The starting design is a 68-residue minibinder with three helices, modelled against a cyclase from Hyphomicrobiaceae. The target sequence may represent only one domain of that protein. Every structure and outcome described here reflects how a prediction model sees the interface, and none comes from a laboratory measurement.

Target sequence: MDDTLTAEIGQVGTQFDGLGHTGIGNKYYNGIDINEAFGPTGMKKLGIEHVKPFFTKGVLVDMVAFKGKPMDGGQEITVADMEGALKKQGLSAGSIGKGDVVMFHTGWVRYWIKDNKTYNGAAPGIGIEAARWLAKKGVVIVGSDTWPLEVVPNPNPKMVFPVHQIMLTQNGVFIHENAATERLAAEKVYEFAYIFNPLAVKGGTGSPGNALAAY

Starting binder sequence: HSEEAMEEFARMMAQYSPPQAVKFLEEYLESLEDFREKFAENREDMRELYKKFRKFLEELLEEYKRRQ

Predicted complex (target, then binder):
């Protein structure tokens, strides 16, 4: 595998969601119009291109190692799951602090390119309680190797992307979708330098995210 | 692995005009100091990464300042 591509956690179809940004994939992934769910926040789409570049701590939460297998669509990552995975990694809830980035490795990327219909359908991911927990920690970005970050379908079918509402709209936490987490997981790199590089927004879509992990 | 990140970072920075690259590099250096204080201070591997990246960013900044 090309080392340059695998060192870049933002290169596997990555979509970086910021304040006011809902991502172009919303209309691709499940037919739900995410802009309707975030309607009064349309101005938030413009925030991602104004985010300053930064260098901070990243924490990987390896759900594949914790569960013993790749996750399936509709499987929620709970607070207890996250704490268990961190403990297995020799870390703890205290390893996540203000200004950190948290990345979930679910194994969902196994469908990317090979079965894009499945990849863009359901997904494993965090639920509402984990999202609130992370926001309370003061993290600045939460991401995963899935297209929505959050669990799809939501256990409450009347809720449309409640984790995006909690993270982006209510708490100003950016979302890093479609992250290339496999190399970090394979090398057991659980804490790393996360480098965010803001790119000009093209065409009103989410910025094609350029984030790097250095370790 | 940090060398791979530095190479890709340099490619990304080359997409900006020199004045914009200078502005971004100064902002990266600011956040790198916060990273040192919060994270690298407690770990030798991250301290070495910090030193490598600081030198790298300072050299890039000088290069882009010459191009302004």

The binder lies across a largely hydrophobic patch of target strands and adjoining loops. From helix 1, A5, E8, F9 and M12 cover target I195, N197, N210, L212 and A214. Helix 2 runs along target P53 to K57 with F24, E27, Y28, S31, L32, F35 and F39, while helix 3 adds L49 and F53. At the margins, binder E4 and R43 form salt bridges with target R183 and E191, respectively. All replacements below are in the binder.

## Design 1: H1I

The predicted effect of H1I is negative relative to the starting design. The N-terminal histidine hydrogen-bonds to target E187 and rests against Y215. Isoleucine does neither and moves to target A214, which loses its contacts with binder A5 and F53. A purely aliphatic side chain seems a poor substitute at this partly polar edge.

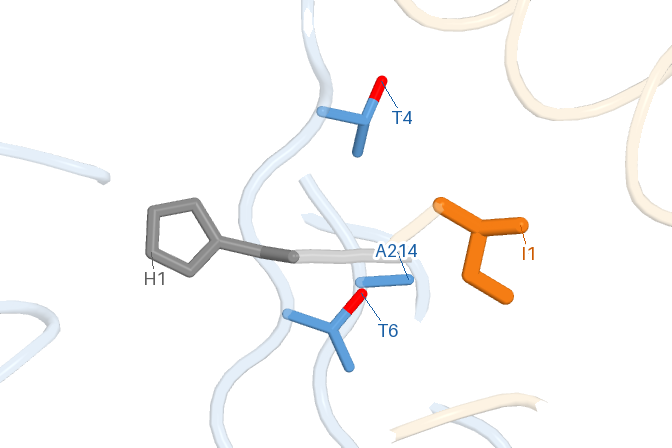
H1I near target T4, T6 and A214, with the old binder superimposed on the new pose, the old side chain in gray, the new one in orange and target residues in blue. These views use one predicted model apiece and draw its polar contacts as dashes; the discussion ignores those that don't recur across predictions.

## Design 2: Y28F+M46Q

Y28F+M46Q is predicted to be damaging. Binder Y28, in helix 2, lies against target P53, F54, I195 and F196 and hydrogen-bonds to the F196 backbone. Phenylalanine keeps much of this packing but loses the hydrogen bond and trades I195 for F55. Position 46 only grazes the target with either side chain. The missing hydroxyl is a plausible cause, although it is not tested alone.

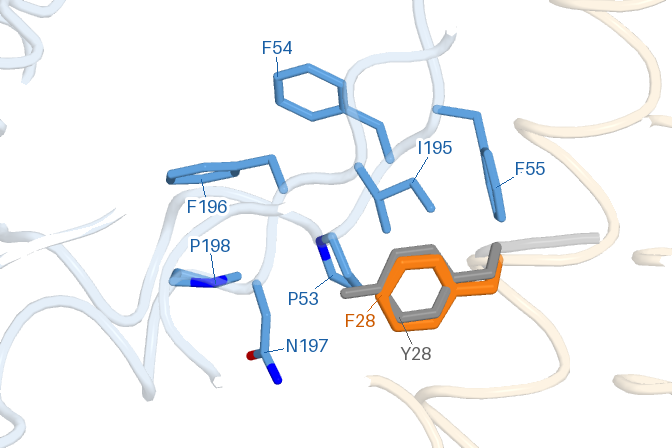
Y28F among target P53, F54, F55, I195 and F196.

## Design 3: E4H+E27K

For E4H+E27K, the predicted effect is negative. Histidine at position 4 gives up the salt bridge to target R183 and finds no lasting partner. Lysine at position 27 still touches target P53, while binder Y28 loses target F54. Removing an acid from beside R183 probably costs something, but the charge reversal at 27 may also contribute.

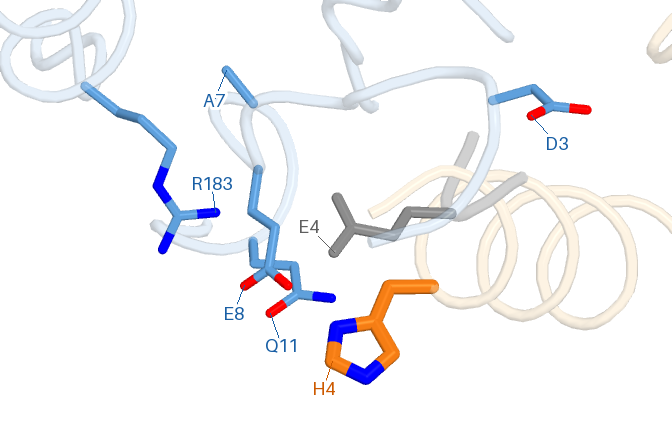
E4H with target R183 and nearby Q11.

## Design 4: E8D+K38R

E8D+K38R is predicted to be tolerated, with no clear gain, so the starting design is retained. The shorter acid at position 8 still reaches target L212, though binder M12 no longer does. R38 keeps the lysine's hydrogen bond to the target K98 backbone, adds another to T56 and forms a salt bridge with D100. These extra polar contacts may be worth little near solvent, or may be offset by the lost packing.

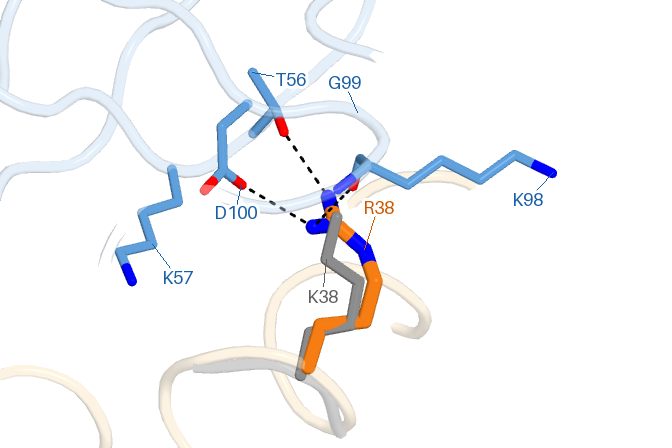
K38R beside target T56, K98 and D100.

## Design 5: F35I+K38R

F35I+K38R is predicted to be severely damaging. The binder can no longer be placed reliably, so its new contacts cannot be interpreted. Since K38R is tolerated in design 4, suspicion falls on F35I. The original ring spreads over target F55, T56 and A193, a strand surface that a short, β-branched side chain may cover poorly.

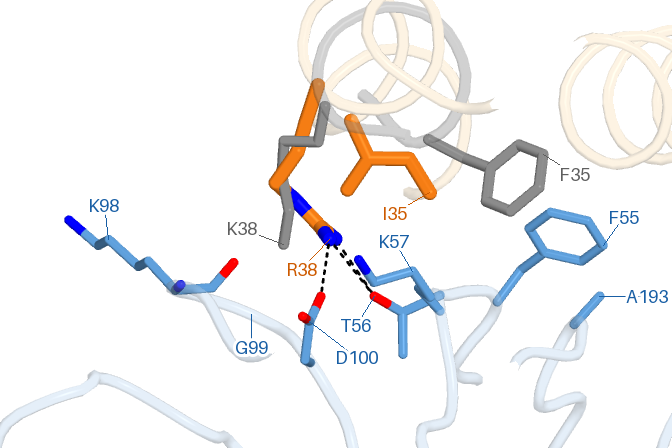
F35I+K38R with target F55, T56, K98, D100 and A193.

## Design 6: F24T+L57M

The predicted effect of F24T+L57M is positive, and this becomes the best design so far. Threonine at position 24 keeps the phenylalanine's contact with target P53 but releases P198. In helix 3, M57 reaches target F55, which the leucine does not consistently touch, and binder Y16 picks up target L199. The longer, flexible methionine may complete the hydrophobic cover over F55, and less bulk at 24 may help helix 2 settle. Their contributions cannot be separated.

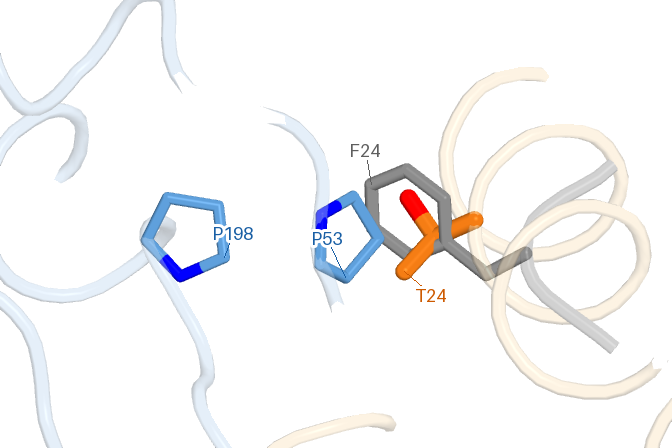
F24T next to target P53 and P198.

## Design 7: H1R+T24F

Built on design 6, H1R+T24F has a negative predicted effect. R1 stays against target Y215 and also engages T4, including through a backbone-to-backbone hydrogen bond. The restored F24 touches target P53, as threonine already does, without recovering P198. Binder E8 now lies close to the target's own E8, so repulsion between the two acids may outweigh the added contacts. Neither replacement can be singled out.

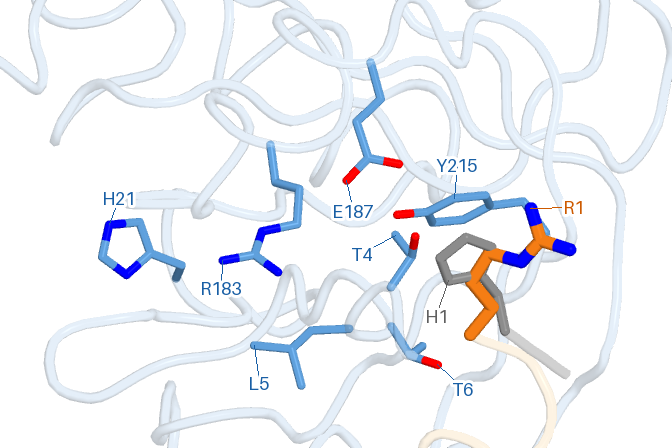
H1R near target T4, E187 and Y215.

## Design 8: Y16M

Y16M, also made on design 6, is predicted to be advantageous and gives the new best design so far. The tyrosine, in the loop after helix 1, hydrogen-bonds to target N197 and leans on L199, whereas methionine only brushes N197. Binder Y28 now lies against N197 and hydrogen-bonds to its backbone, and binder S31 bonds to the target P53 backbone. Binder M12, T24 and Y28 meanwhile lose their packing with target N197, P53 and F54, respectively. The gain thus appears indirect: removing the ring may let helix 2 seat itself more favorably.

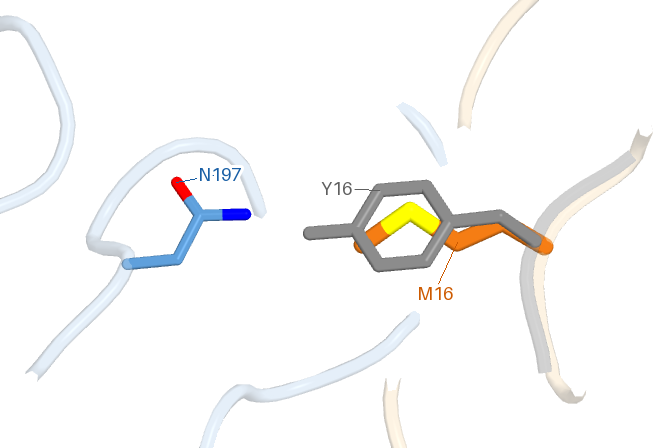
Y16M near target N197, with the old binder superimposed on the new pose.

## Design 9: F9Y+E27R

Compared with design 8, the predicted effect of F9Y+E27R is strongly negative. Y9 keeps the contact with target I195 and adds L212, but brings a hydroxyl into a hydrophobic site. R27 stays on target P53 and hydrogen-bonds to the backbones of I48 and V51. Target K52 switches its salt bridge from binder E30 to D34, and binder S31 and L49 both leave target F55. Either replacement could be responsible, and the new hydrogen bonds apparently do not make up for the disturbed center.

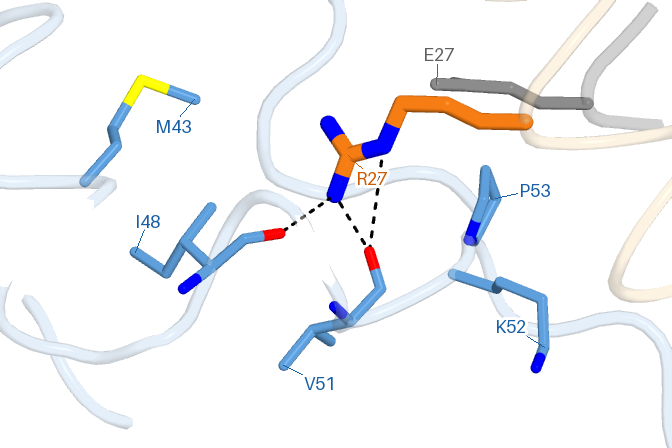
E27R with target I48, V51, K52 and P53.

## Design 10: F53L

F53L alone is predicted to be highly damaging. From helix 3, the phenylalanine spans target F55, I195 and A214, while leucine reaches only F55. The loss spreads to helix 2, where S31 releases target F55 and the P53 backbone, and E30 loses its salt bridge to target K52. Hydrophobicity seems insufficient here without the reach and flat shape of the ring.

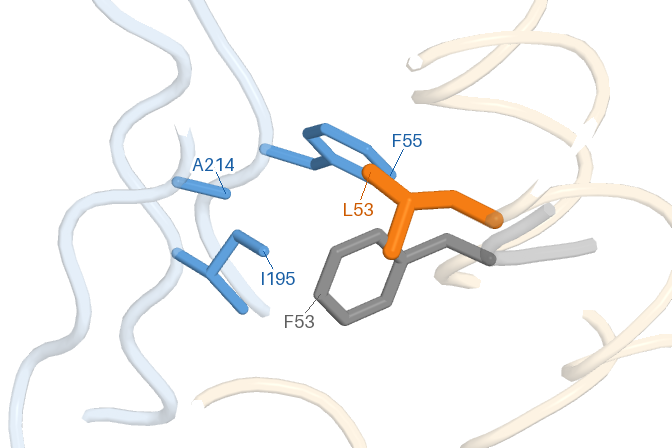
F53L facing target F55, I195 and A214.

## Design 11: S2P

The predicted effect of S2P is neutral, and design 8 remains the best design so far. Serine at the start of helix 1 has only a glancing contact with target Y215, and proline makes no persistent one. Proline is often accommodated at the beginning of a helix, and there is little interface here to lose.

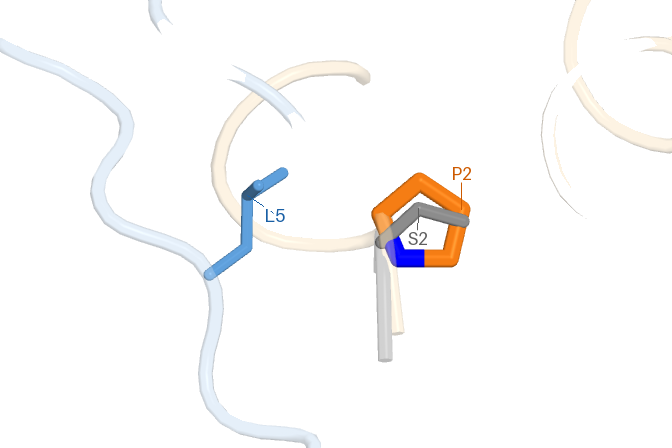
S2P near target L5.

## Design 12: Q20I+T24W

Q20I+T24W has a negative predicted effect. I20 loses the glutamine's marginal contact with target T205, while W24 lies against target P53, N197 and P198, far more extensively than threonine. Binder Y28 and S31 lose their hydrogen bonds to the target backbone, and the salt bridge to target K52 passes from binder E30 to E27. The large ring may displace helix 2. This would fit designs 6 and 7, although position 24 never changes alone.

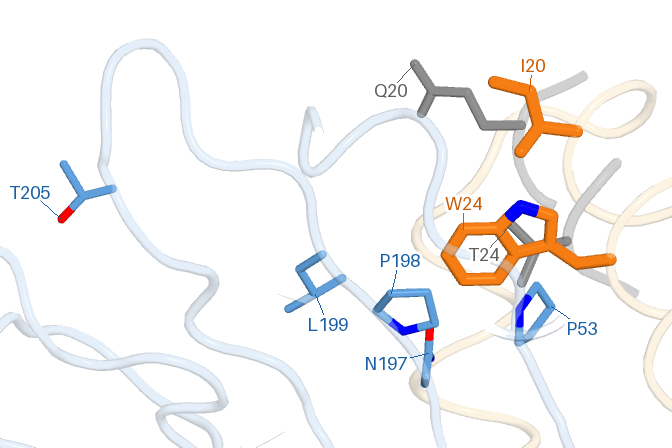
Q20I+T24W with target P53, N197, P198 and T205.

## Design 13: E8H+F35H

E8H+F35H is predicted to be tolerated, but brings no clear benefit and is not carried forward. H8 still touches target L212, in a somewhat shifted pose. H35 keeps target T56, loses the phenylalanine's packing with F55 and A193, and hydrogen-bonds to the F55 backbone instead. Binder Y28 gains target F54 and F196, while binder L49 leaves F55. Set beside design 5, this suggests that position 35 accepts a flat ring, even a polar one, more readily than a branched aliphatic group.

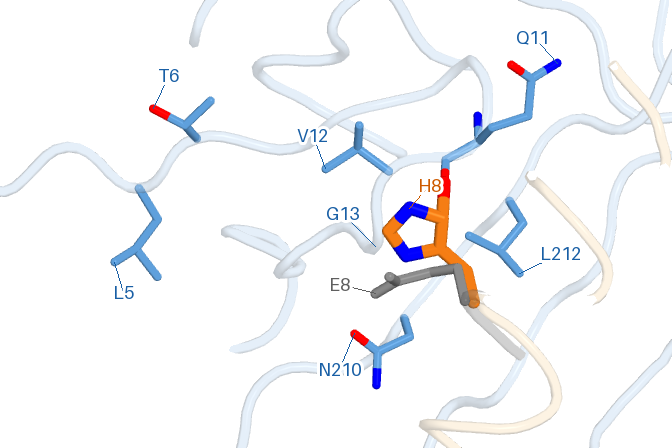
E8H near target Q11, N210 and L212.

## Design 14: F9K

For F9K, the predicted effect is strongly negative. The model finds no dependable arrangement for the complex. Binder F9 ordinarily sits against target I195, so lysine would put a charge into a hydrophobic site and may also destabilize the helical bundle. The similar outcome with tyrosine in design 9 is consistent with a need for a nonpolar side chain.

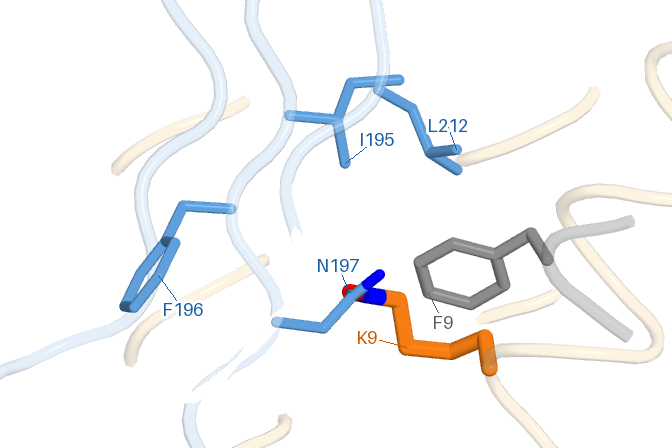
F9K with target I195, F196, N197 and L212.

## Design 15: E27M+L49Y

E27M+L49Y is predicted to be damaging. M27 lies against target K52 as well as P53, and K52 again exchanges binder E30 for D34. Binder L49 fits among target F55, A193, A214 and Y215, but tyrosine retains only A193 and Y215. Binder S31 loses target F55, binder F35 loses target A193, and binder R43 approaches the like-charged target K57. Tyrosine may be too large for this site, though the loss of the acid at 27 could share the blame.

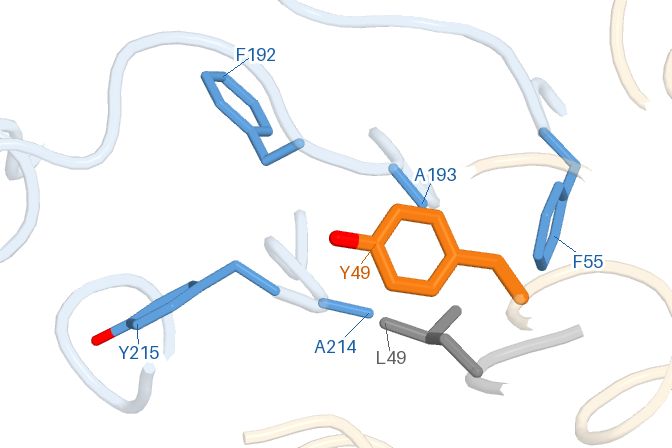
L49Y among target F55, A193, A214 and Y215.

## Design 16: S31A+F56L

The predicted effect of S31A+F56L is positive relative to design 8, and both replacements are kept. A31 preserves the serine's contact with target F55 but gives up its hydrogen bond to the P53 backbone. Neither side chain at binder position 56 consistently touches the target. The contacts do not explain the gain. Alanine may suit both the helix and the nonpolar F55 surface, while L56 could act through the binder's own packing.

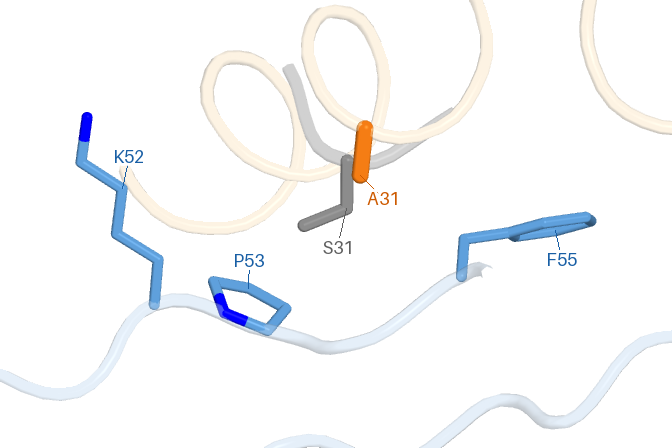
S31A beside target K52, P53 and F55.

## The resulting binder

Design 16 is the best overall. It carries Y16M+F24T+S31A+F56L+L57M, is predicted to be far better than the starting design, and has a confidently modelled interface.

Final binder sequence: HSEEAMEEFARMMAQMSPPQAVKTLEEYLEALEDFREKFAENREDMRELYKKFRKLMEELLEEYKRRQ

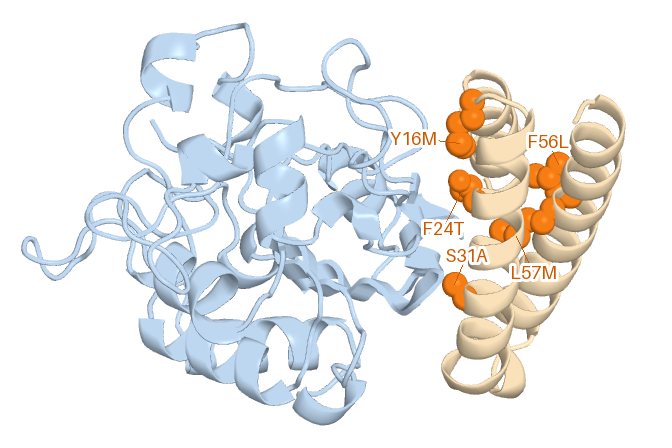
The whole final complex, with the target in pale blue, the binder in pale orange and side chains that differ from the start as orange spheres.

## What the predictions favor

The predictions favor close hydrophobic coverage of target F55, I195 and A214. Binder Y28, A31, L32, F35, L49, F53 and M57 surround F55, while F9 covers I195, A5 covers A214 and M12 covers L212. The clearest preferences, each supported by a single replacement, are phenylalanine at 9 and 53, methionine over tyrosine at 16, and histidine over isoleucine at 1. Paired replacements more tentatively support a flat ring at 35, leucine at 49, methionine at 57, small side chains at 24 and 31, and a tyrosine at 28 that can bond to the target backbone.

Around the rim, the favored designs keep glutamate at 27 and pair binder E4, E30 and R43 with target R183, K52 and E191, respectively. Positions 2, 8 and 38 allow some variation. The predictions argue against a charge at 9, a smaller aliphatic side chain at 35 or 53, and bulky rings at 16, 24 or 49. New peripheral contacts bring no predicted benefit when they come at the expense of the packing around target F55.